Variants of a minibinder against a bacterial nucleotidyltransferase family protein

The target is a nucleotidyltransferase family protein from bacteria, possibly a single domain of it.

Target sequence: MLIALLDAKAEFVLVGGWAVVLYGHVRSTDDMDIFVRASPENSERVYAALEAFGAPLRTHGVHARHFANEGDAYRFGVAPLKVEILTKISGVSFVEALQGSRTFELDGYQVPYIGKAALIANKKSAARYKDLADVEELERLPGD

Starting binder sequence: RNLRRKDVKIEEKDGKIFMSFGGAALFYDKKKGLLREEVEDPSDPEEYEDLAALYFIFQDLFGQ

Backbone model:
């Protein structure tokens, strides 16, 4: 999925549980959470990436502009292989998510993930029990 | 460190998948639908990057 997004030149960042792992906290995580910029142009790039990956777009009624506006999302697959494409996350804009963002390398690509401060802000705003546990671990770890 | 798919050790036996690179590993039980993640050195940030890369390769291979 990530290579397909990078090949399509989609604007996105990894968020959620895998972003927590990348900041040094190993925990069970059953899905890939991808935050995309909401625009008509980026929606077409995200759609092309999903099509190249083989996501069941027609069955799910997903069209090229599905990600054009904030609030729309697409989820497919089953745990531990679920993918969530999000156009909005709690408490953090896409621009804010890029502030302090980091990358890791995969197959010669730079894969972006949400900045640490933005990740903490997102989880505090969502305020579920697991999110507050993640905040506690993130605030304890070095690498601010 | 550029983790490539061809550099990952992958073994499949009896509905169980084991994937590893360096100190990072994934164990997937297809029958239970359970995934376990491991690193050898919790203080090494590169092992967490390798683990993420392993999962994304795993998702690419089995997530369709």
């Amino acid at each position: 999925m990530l290579i397909a997004l990078l090949d399509a030149k989609a604007e996105f960042v990894l968020v959620g549980g895998w972003a927590v792992v990348l900041y040094g906290h190993v925990r069970s995580t059953d899905d890939m959470d991808i935050f995309v910029r909401a625009s008509p142009e980026n929606s077409e790039r995200v759609y092309a990436a999903l099509e190249a990956f083989g996501a069941p777009l027609r069955t799910h009624g997903v069209h090229a502009r599905h990600f054009a506006n904030e609030g729309d999302a697409y989820r497919f697959g089953v745990a531990p292989l679920k993918v969530e494409i999000l156009t909005k996350i709690s408490g953090v804009s896409f621009v804010e998510a890029l502030q302090g963002s980091r990358t890791f390398e995969l197959d010669g690509y730079q894969v972006p993930y949400i900045g640490k401060a933005a990740l903490i802000a997102n989880k505090k705003s969502a305020a579920r029990y697991k999110d507050l546990a993640d905040v506690e671990e993130l605030e304890r770890l070095p690498g601010d | 460190r550029n983790l490539r798919r061809k550099d990952v050790k992958i073994e499949e036996k009896d509905g169980k998948i084991f994937m590893s690179f360096g100190g990072a590993a994934l164990f997937y039980d297809k029958k239970k639908g359970l995934l376990r993640e491991e690193v050898e050195d919790p203080s090494d940030p590169e092992e967490y990057e390798d683990l993420a890369a392993l999962y994304f390769i795993f998702q690419d291979l089995f997530g369709q």

All structures and changes in binding described here are computational predictions, not experimental observations.

Variant 1. Binder Val8 lies in a loop and has no steady contact with the target. What does Val8Leu do? Result: The substitution is predicted to be deleterious, and the starting design remains the best so far. The variant cannot be placed on the target with confidence, and the contacts do not explain why.

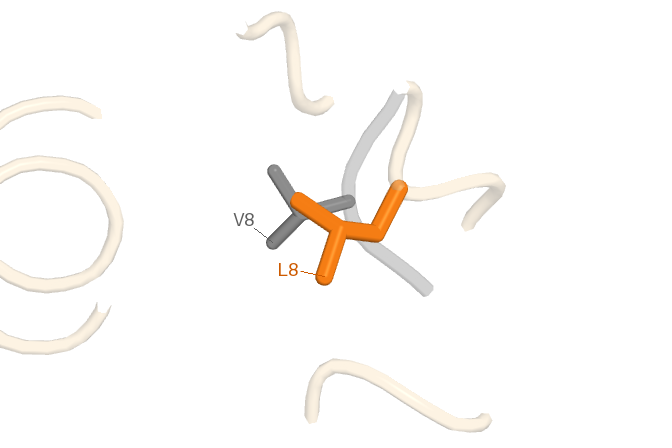
Val8Leu, with the old side chain in gray and the new in orange; target residues, blue in other close-ups, are too distant to be drawn. These views use one predicted model apiece and draw its polar contacts as dashes; a bond that most other predictions lack is treated as absent in the text.

Variant 2. Phe58, in the binder's helix, rests against Pro80 and Leu81 in a target loop. How does Phe58Leu fare? Result: It is predicted to be beneficial and is carried forward. Leu58 touches only target Leu81, but binder Tyr28 and Tyr55 now reach that residue too. A smaller hydrophobic side chain may let the loop settle closer to these tyrosines.

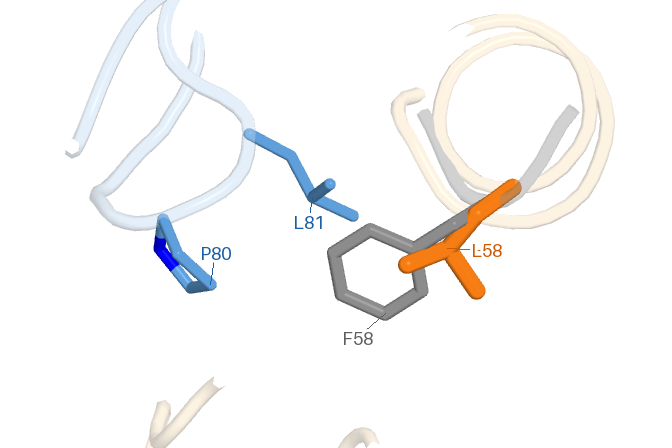
Phe58Leu beside target Pro80 and Leu81.

Variant 3. In the binder's helix, Ala53 just grazes target Phe104, Glu105 and Leu106, while Phe56 contacts target Leu2, Leu14, Trp18, Met32 and Phe104. What happens when Ala53Arg and Phe56Ile are made together? Result: The pair is predicted to be beneficial, and both join the best design so far. Arg53 lies against target Phe104 and Leu106 and hydrogen bonds to the Glu105 backbone. Ile56 meets target Leu2, Ile3, Phe104 and Leu106, and binder Glu37 gains a hydrogen bond to target Thr29. A closer fit along the target strand carrying Phe104 may help, but this variant cannot assign the credit to either substitution.

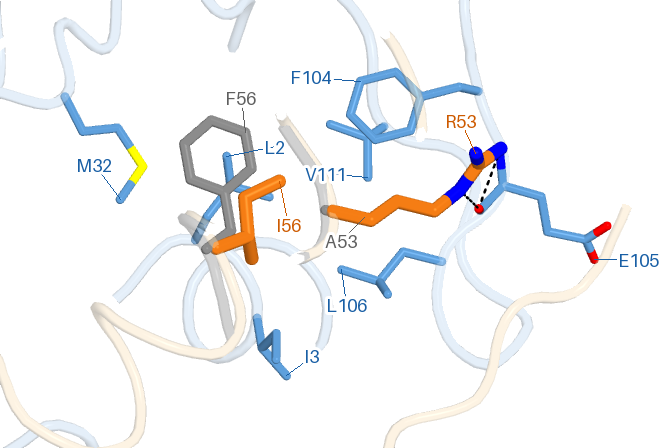
Ala53Arg and Phe56Ile among target Leu2, Ile3, Met32, Phe104, Glu105 and Leu106.

Variant 4. Leu35, on the binder's fourth strand, sits against target Pro80. What is the effect of Leu35Asp? Result: The change is predicted to be deleterious, so Leu35 stays. Asp35 makes no lasting target contact, and the hydrogen bond between binder Glu37 and target Thr29 disappears. A short, charged side chain is probably a poor partner for the nonpolar proline ring.

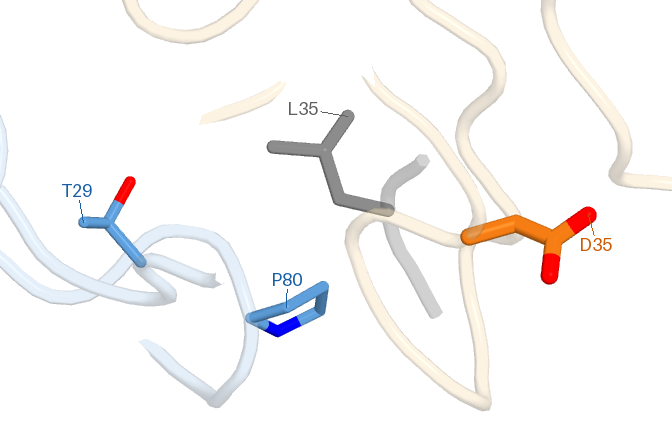
Leu35Asp with target Thr29 and Pro80.

Variant 5. Binder Arg53 reaches from the helix to target Phe104 and Leu106 and bonds to the Glu105 backbone. How does Arg53Val compare with the best design so far? Result: It is predicted to be strongly deleterious and is dropped. No reliable bound arrangement emerges. Valine branches close to the backbone and is unfavorable in helices, which may matter apart from any loss of arginine's contacts.

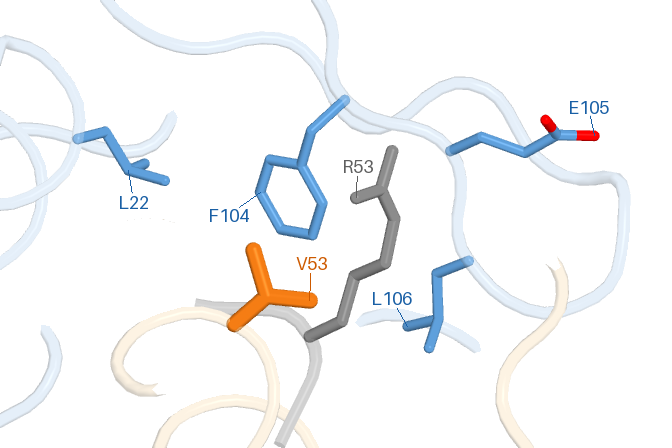
Arg53Val near target Leu22, Phe104, Glu105 and Leu106.

Variant 6. Arg53Ser replaces the same binder arginine, which contacts target Phe104, Glu105 and Leu106, with a small polar residue. What follows? Result: Serine is also predicted to be strongly deleterious, and Arg53 is retained. The modelled complex is again too uncertain to give contacts. Serine and valine differ in polarity but both favor helices less than arginine does, so a less stable helix is a possible common cause.

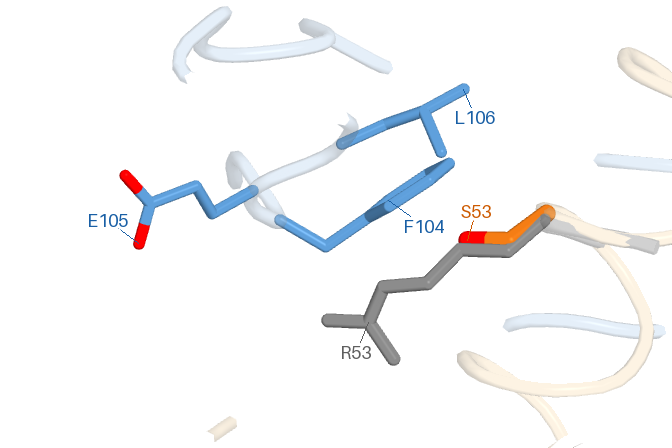
Arg53Ser, overlaid on the earlier design's pose, with target Phe104, Glu105 and Leu106.

Variant 7. Binder Leu35 touches target Pro80 from the fourth strand. Binder Tyr55, in the helix, contacts target Trp18, Met32 and Leu81 and hydrogen bonds to the Pro80 backbone. What comes of combining Leu35Gln with Tyr55Ile? Result: Together they are predicted to be strongly deleterious, and neither is kept. The binder has no dependable placement on the target. Glutamine brings polarity to a nonpolar contact, and isoleucine lacks tyrosine's ring and hydroxyl, so either or both could be responsible.

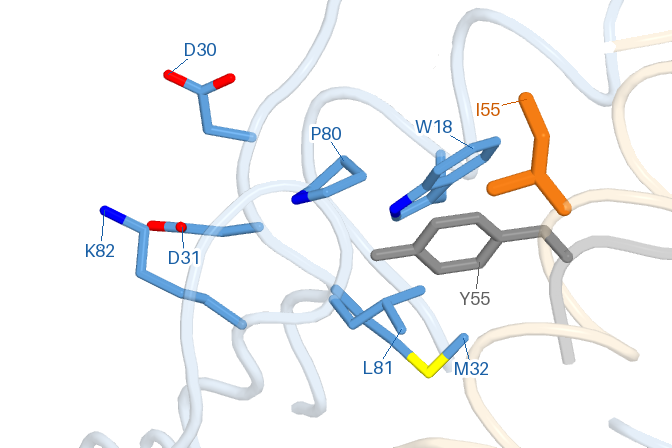
Tyr55Ile with target residues including Trp18, Met32, Pro80 and Leu81.

Variant 8. Gln59, in the binder's helix, hydrogen bonds to the backbone of target Met1 and lies among target Met32, Leu81 and Val83. What does Gln59Thr do? Result: The effect is predicted to be strongly deleterious, leaving Gln59 in place. Thr59 retains only the Leu81 contact, and binder Asn2 loses a hydrogen bond to the backbone of target Asp107. Threonine is probably too short to span the nonpolar residues and still offer a polar group to Met1.

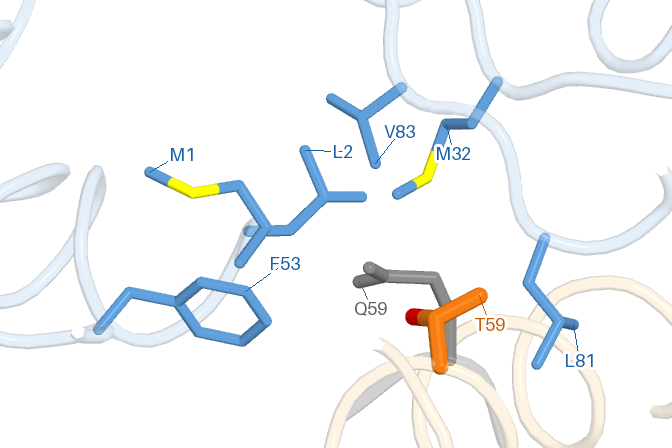
Gln59Thr surrounded by target Met1, Leu2, Met32, Phe53, Leu81 and Val83.

Variant 9. Ile57, also in the binder's helix, leans on target Leu106. How does Ile57Lys fare? Result: Lysine is predicted to be strongly deleterious and is not adopted. The complex cannot be modelled with confidence. A plausible reason is that a flexible, charged side chain cannot replace the compact hydrophobic contact with Leu106.

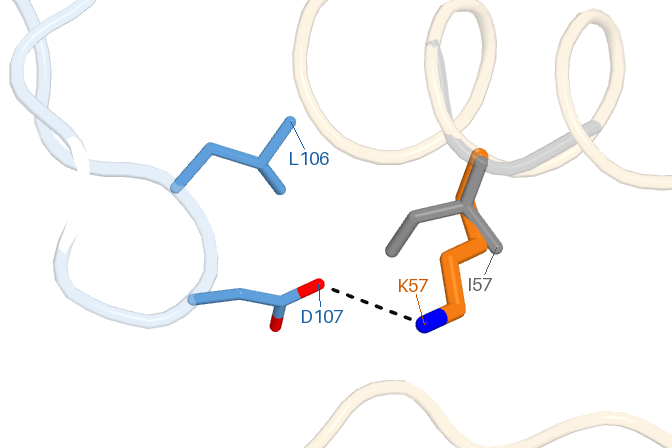
Ile57Lys next to target Leu106 and Asp107.

Variant 10. Glu37, on the binder's fourth strand, forms a hydrogen bond with target Thr29. What is the effect of Glu37Ile? Result: This variant is predicted to be beneficial and becomes the best design so far. Ile37 trades the hydrogen bond for contact with target Trp18, Val21 and Val26, a hydrophobic patch that likely suits isoleucine better than a carboxylate. Elsewhere, binder Arg5 gains contact with target Ile3 and a salt bridge with target Asp107, and binder Tyr48 reaches target Leu22. Binder Asn2 loses its bond to the Asp107 backbone.

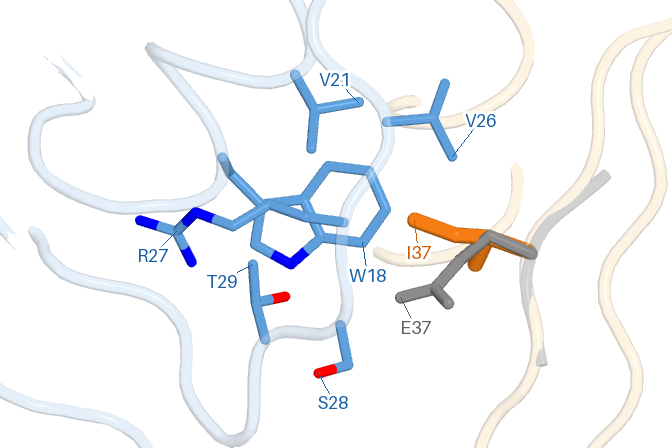
Glu37Ile with target Trp18, Val21 and the stretch from Val26 to Thr29.

Variant 11. With Ile37 in place, binder Arg53 still contacts target Phe104 and Leu106 and bonds to the Glu105 backbone. What happens with Arg53Ala? Result: The substitution is predicted to be neutral, and Arg53 stays. Ala53 touches only Phe104. Binder Gln59 gains contact with target Phe53, while binder Asn2 loses a hydrogen bond to the backbone of target Gly108. Arginine's extra contacts thus seem dispensable here. Alanine and arginine both favor helices, which could set them apart from valine and serine, although those were tried before Ile37 was present.

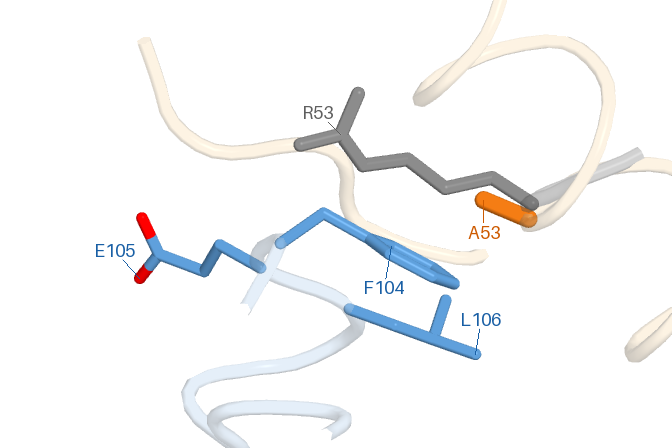
Arg53Ala alongside target Phe104, Glu105 and Leu106.

Variant 12. Glu49, early in the binder's helix, lies against target Leu22 and Phe104. How does Glu49Pro compare? Result: Proline is predicted to be deleterious, so Glu49 is kept. Pro49 touches the same target residues, but binder Arg5 and Ile56 both lose target Ile3, and the hydrogen bond to the target's Met1 backbone passes from binder Gln59 to Asp60. Proline is rigid and lacks a backbone amide hydrogen, so it may alter the helix enough to shift distant contacts.

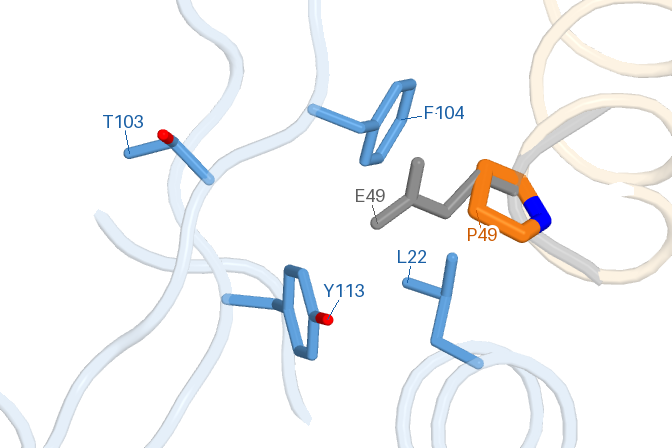
Glu49Pro near target Leu22, Thr103, Phe104 and Tyr113.

Variant 13. From the helix, binder Tyr55 meets target Trp18, Met32 and Leu81 and bonds to the Pro80 backbone. What does Tyr55Thr do? Result: It is predicted to be strongly deleterious, and the tyrosine remains. Thr55 reaches only Trp18. Binder Ile56 takes over contact with target Met32 from Gln59, and binder Ile37 loses target Val21. The tyrosine probably both fills a hydrophobic space and anchors the target loop, and threonine is too small for either role.

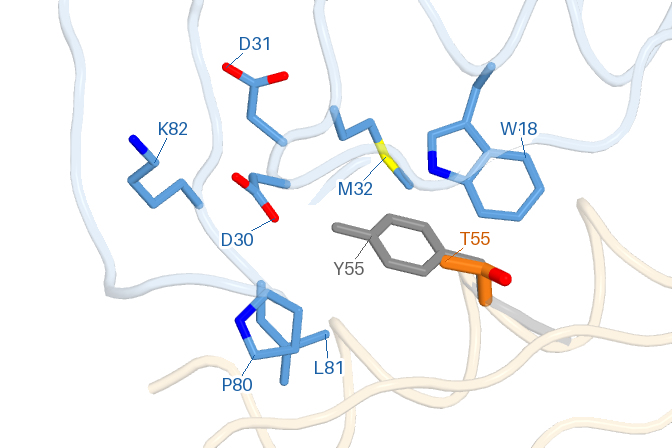
Tyr55Thr facing target Trp18, Asp30 to Met32, and Pro80 to Lys82.

Variant 14. Phe62, at the end of the binder's helix, only brushes target Leu81. What follows from Phe62Tyr? Result: The change is predicted to be neutral and is not carried forward. Tyr62 makes the same glancing contact, and binder Ile37 loses target Val21. The added hydroxyl appears to find no partner at this edge of the interface.

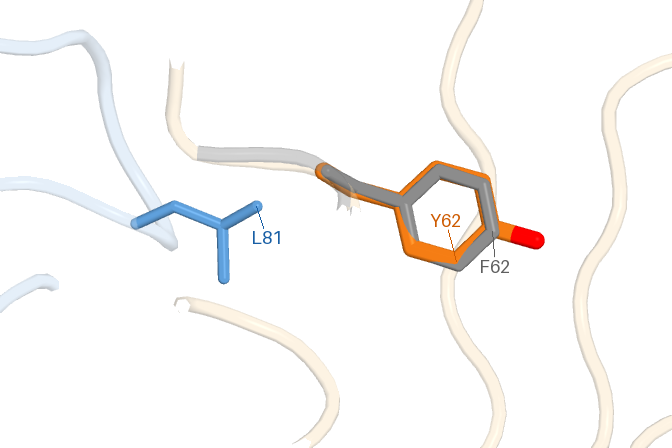
Phe62Tyr beside target Leu81.

Variant 15. Tyr28, on the binder's third strand, rests on target Pro80 and Leu81. How does Tyr28Ala fare? Result: Removing the ring is predicted to be neutral, and the best design so far is unchanged. Ala28 scarcely reaches Pro80, binder Arg5 loses target Ile3, and binder Tyr48 loses target Leu22. The ring may add little because binder Leu35, Tyr55 and Leu58 already engage the same target loop.

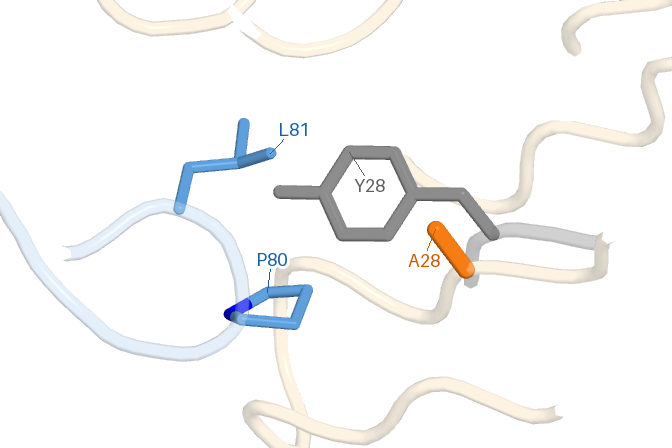
Tyr28Ala with target Pro80 and Leu81.

Variant 16. Tyr48, in the binder's helix, spreads across target Val21, Leu22, Gly24 and Val26. What is the effect of Tyr48Leu? Result: Leucine is predicted to be neutral, and Tyr48 stays. Leu48 contacts only Leu22, while binder Ile37 loses target Val21 and binder Glu49 loses target Leu22. The contacts do not explain this tolerance, though it suggests that the ring's broad coverage contributes little.

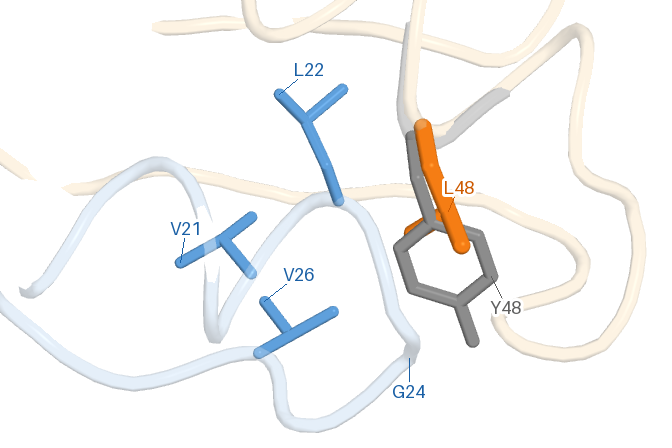
Tyr48Leu near target Val21, Leu22, Gly24 and Val26.

Variant 17. Leu34, on the binder's fourth strand, has only marginal contact with target Pro80. What happens with Leu34Val? Result: This exchange is predicted to be neutral, so Leu34 is retained. Val34 is similarly peripheral, and binder Ile37 loses target Val21. Valine suits strands and preserves the hydrophobic character, which probably explains the tolerance.

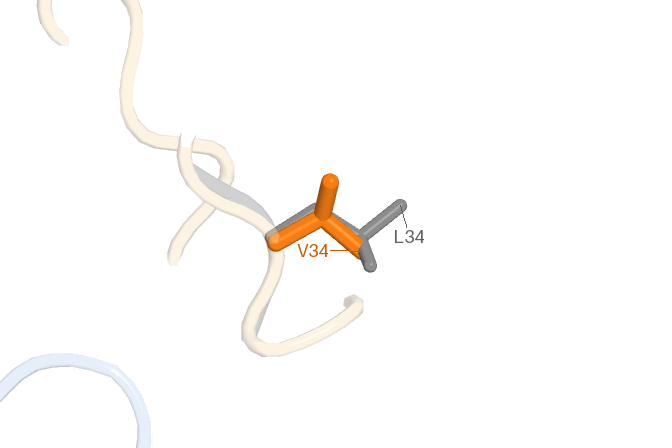
Leu34Val, with no target residue near enough to be drawn.

Variant 18. Gly63, in the loop after the binder's helix, lightly touches target Phe53 and Leu81. What does Gly63Glu do? Result: It is predicted to be strongly deleterious, and Gly63 stays. Glu63 rests on target Phe53, binder Phe62 settles against target Leu81, and binder Asp60 bonds to the target's Met1 backbone. However, binder Asn2 loses its bond to the backbone of target Gly108, and binder Arg5 and Ile56 lose target Ile3. A charge may be unwelcome among these nonpolar residues, or the end of the helix may need glycine's backbone freedom.

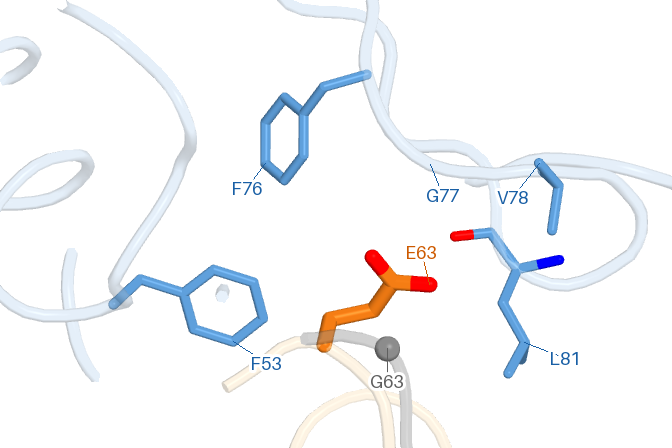
Gly63Glu among target Phe53, Phe76, Gly77, Val78 and Leu81.

The best design overall is variant 10, which carries Glu37Ile, Ala53Arg, Phe56Ile and Phe58Leu. It is predicted to be far better than the starting design, and its interface is modelled with confidence.

Final binder sequence: RNLRRKDVKIEEKDGKIFMSFGGAALFYDKKKGLLRIEVEDPSDPEEYEDLARLYIILQDLFGQ

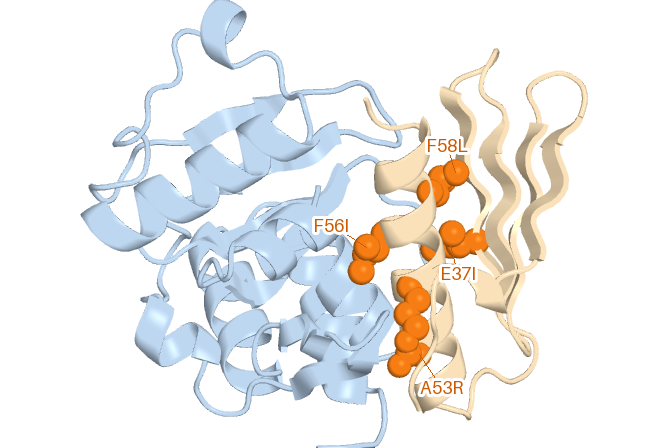
The whole final complex, with the target in pale blue, the binder in pale orange and the side chains that differ from the start as orange spheres.

Against this target, the predictions favor a helix with a largely hydrophobic face, supported by a neighboring strand. On the binder's helix, they favor tyrosine at 55 and glutamine at 59, both long enough to combine nonpolar contact with a hydrogen bond to the target's backbone. They also favor hydrophobic Ile57 against target Leu106, and leucine over phenylalanine at 58. Binder Ile56 fits against target Leu2, Ile3, Phe104 and Leu106, although its effect is never isolated. On the binder's strand, hydrophobic residues are preferred at 35, facing target Pro80, and at 37, facing target Trp18, Val21 and Val26.

Binder position 53 appears to need a good helix former, such as arginine or alanine, while positions 28, 34, 48 and 62 tolerate the substitutions tried. The predictions argue against acidic residues at binder positions 35, 37 and 63, lysine at 57, a short side chain such as threonine at 55 or 59, valine or serine at 53, proline at 49 and leucine at 8.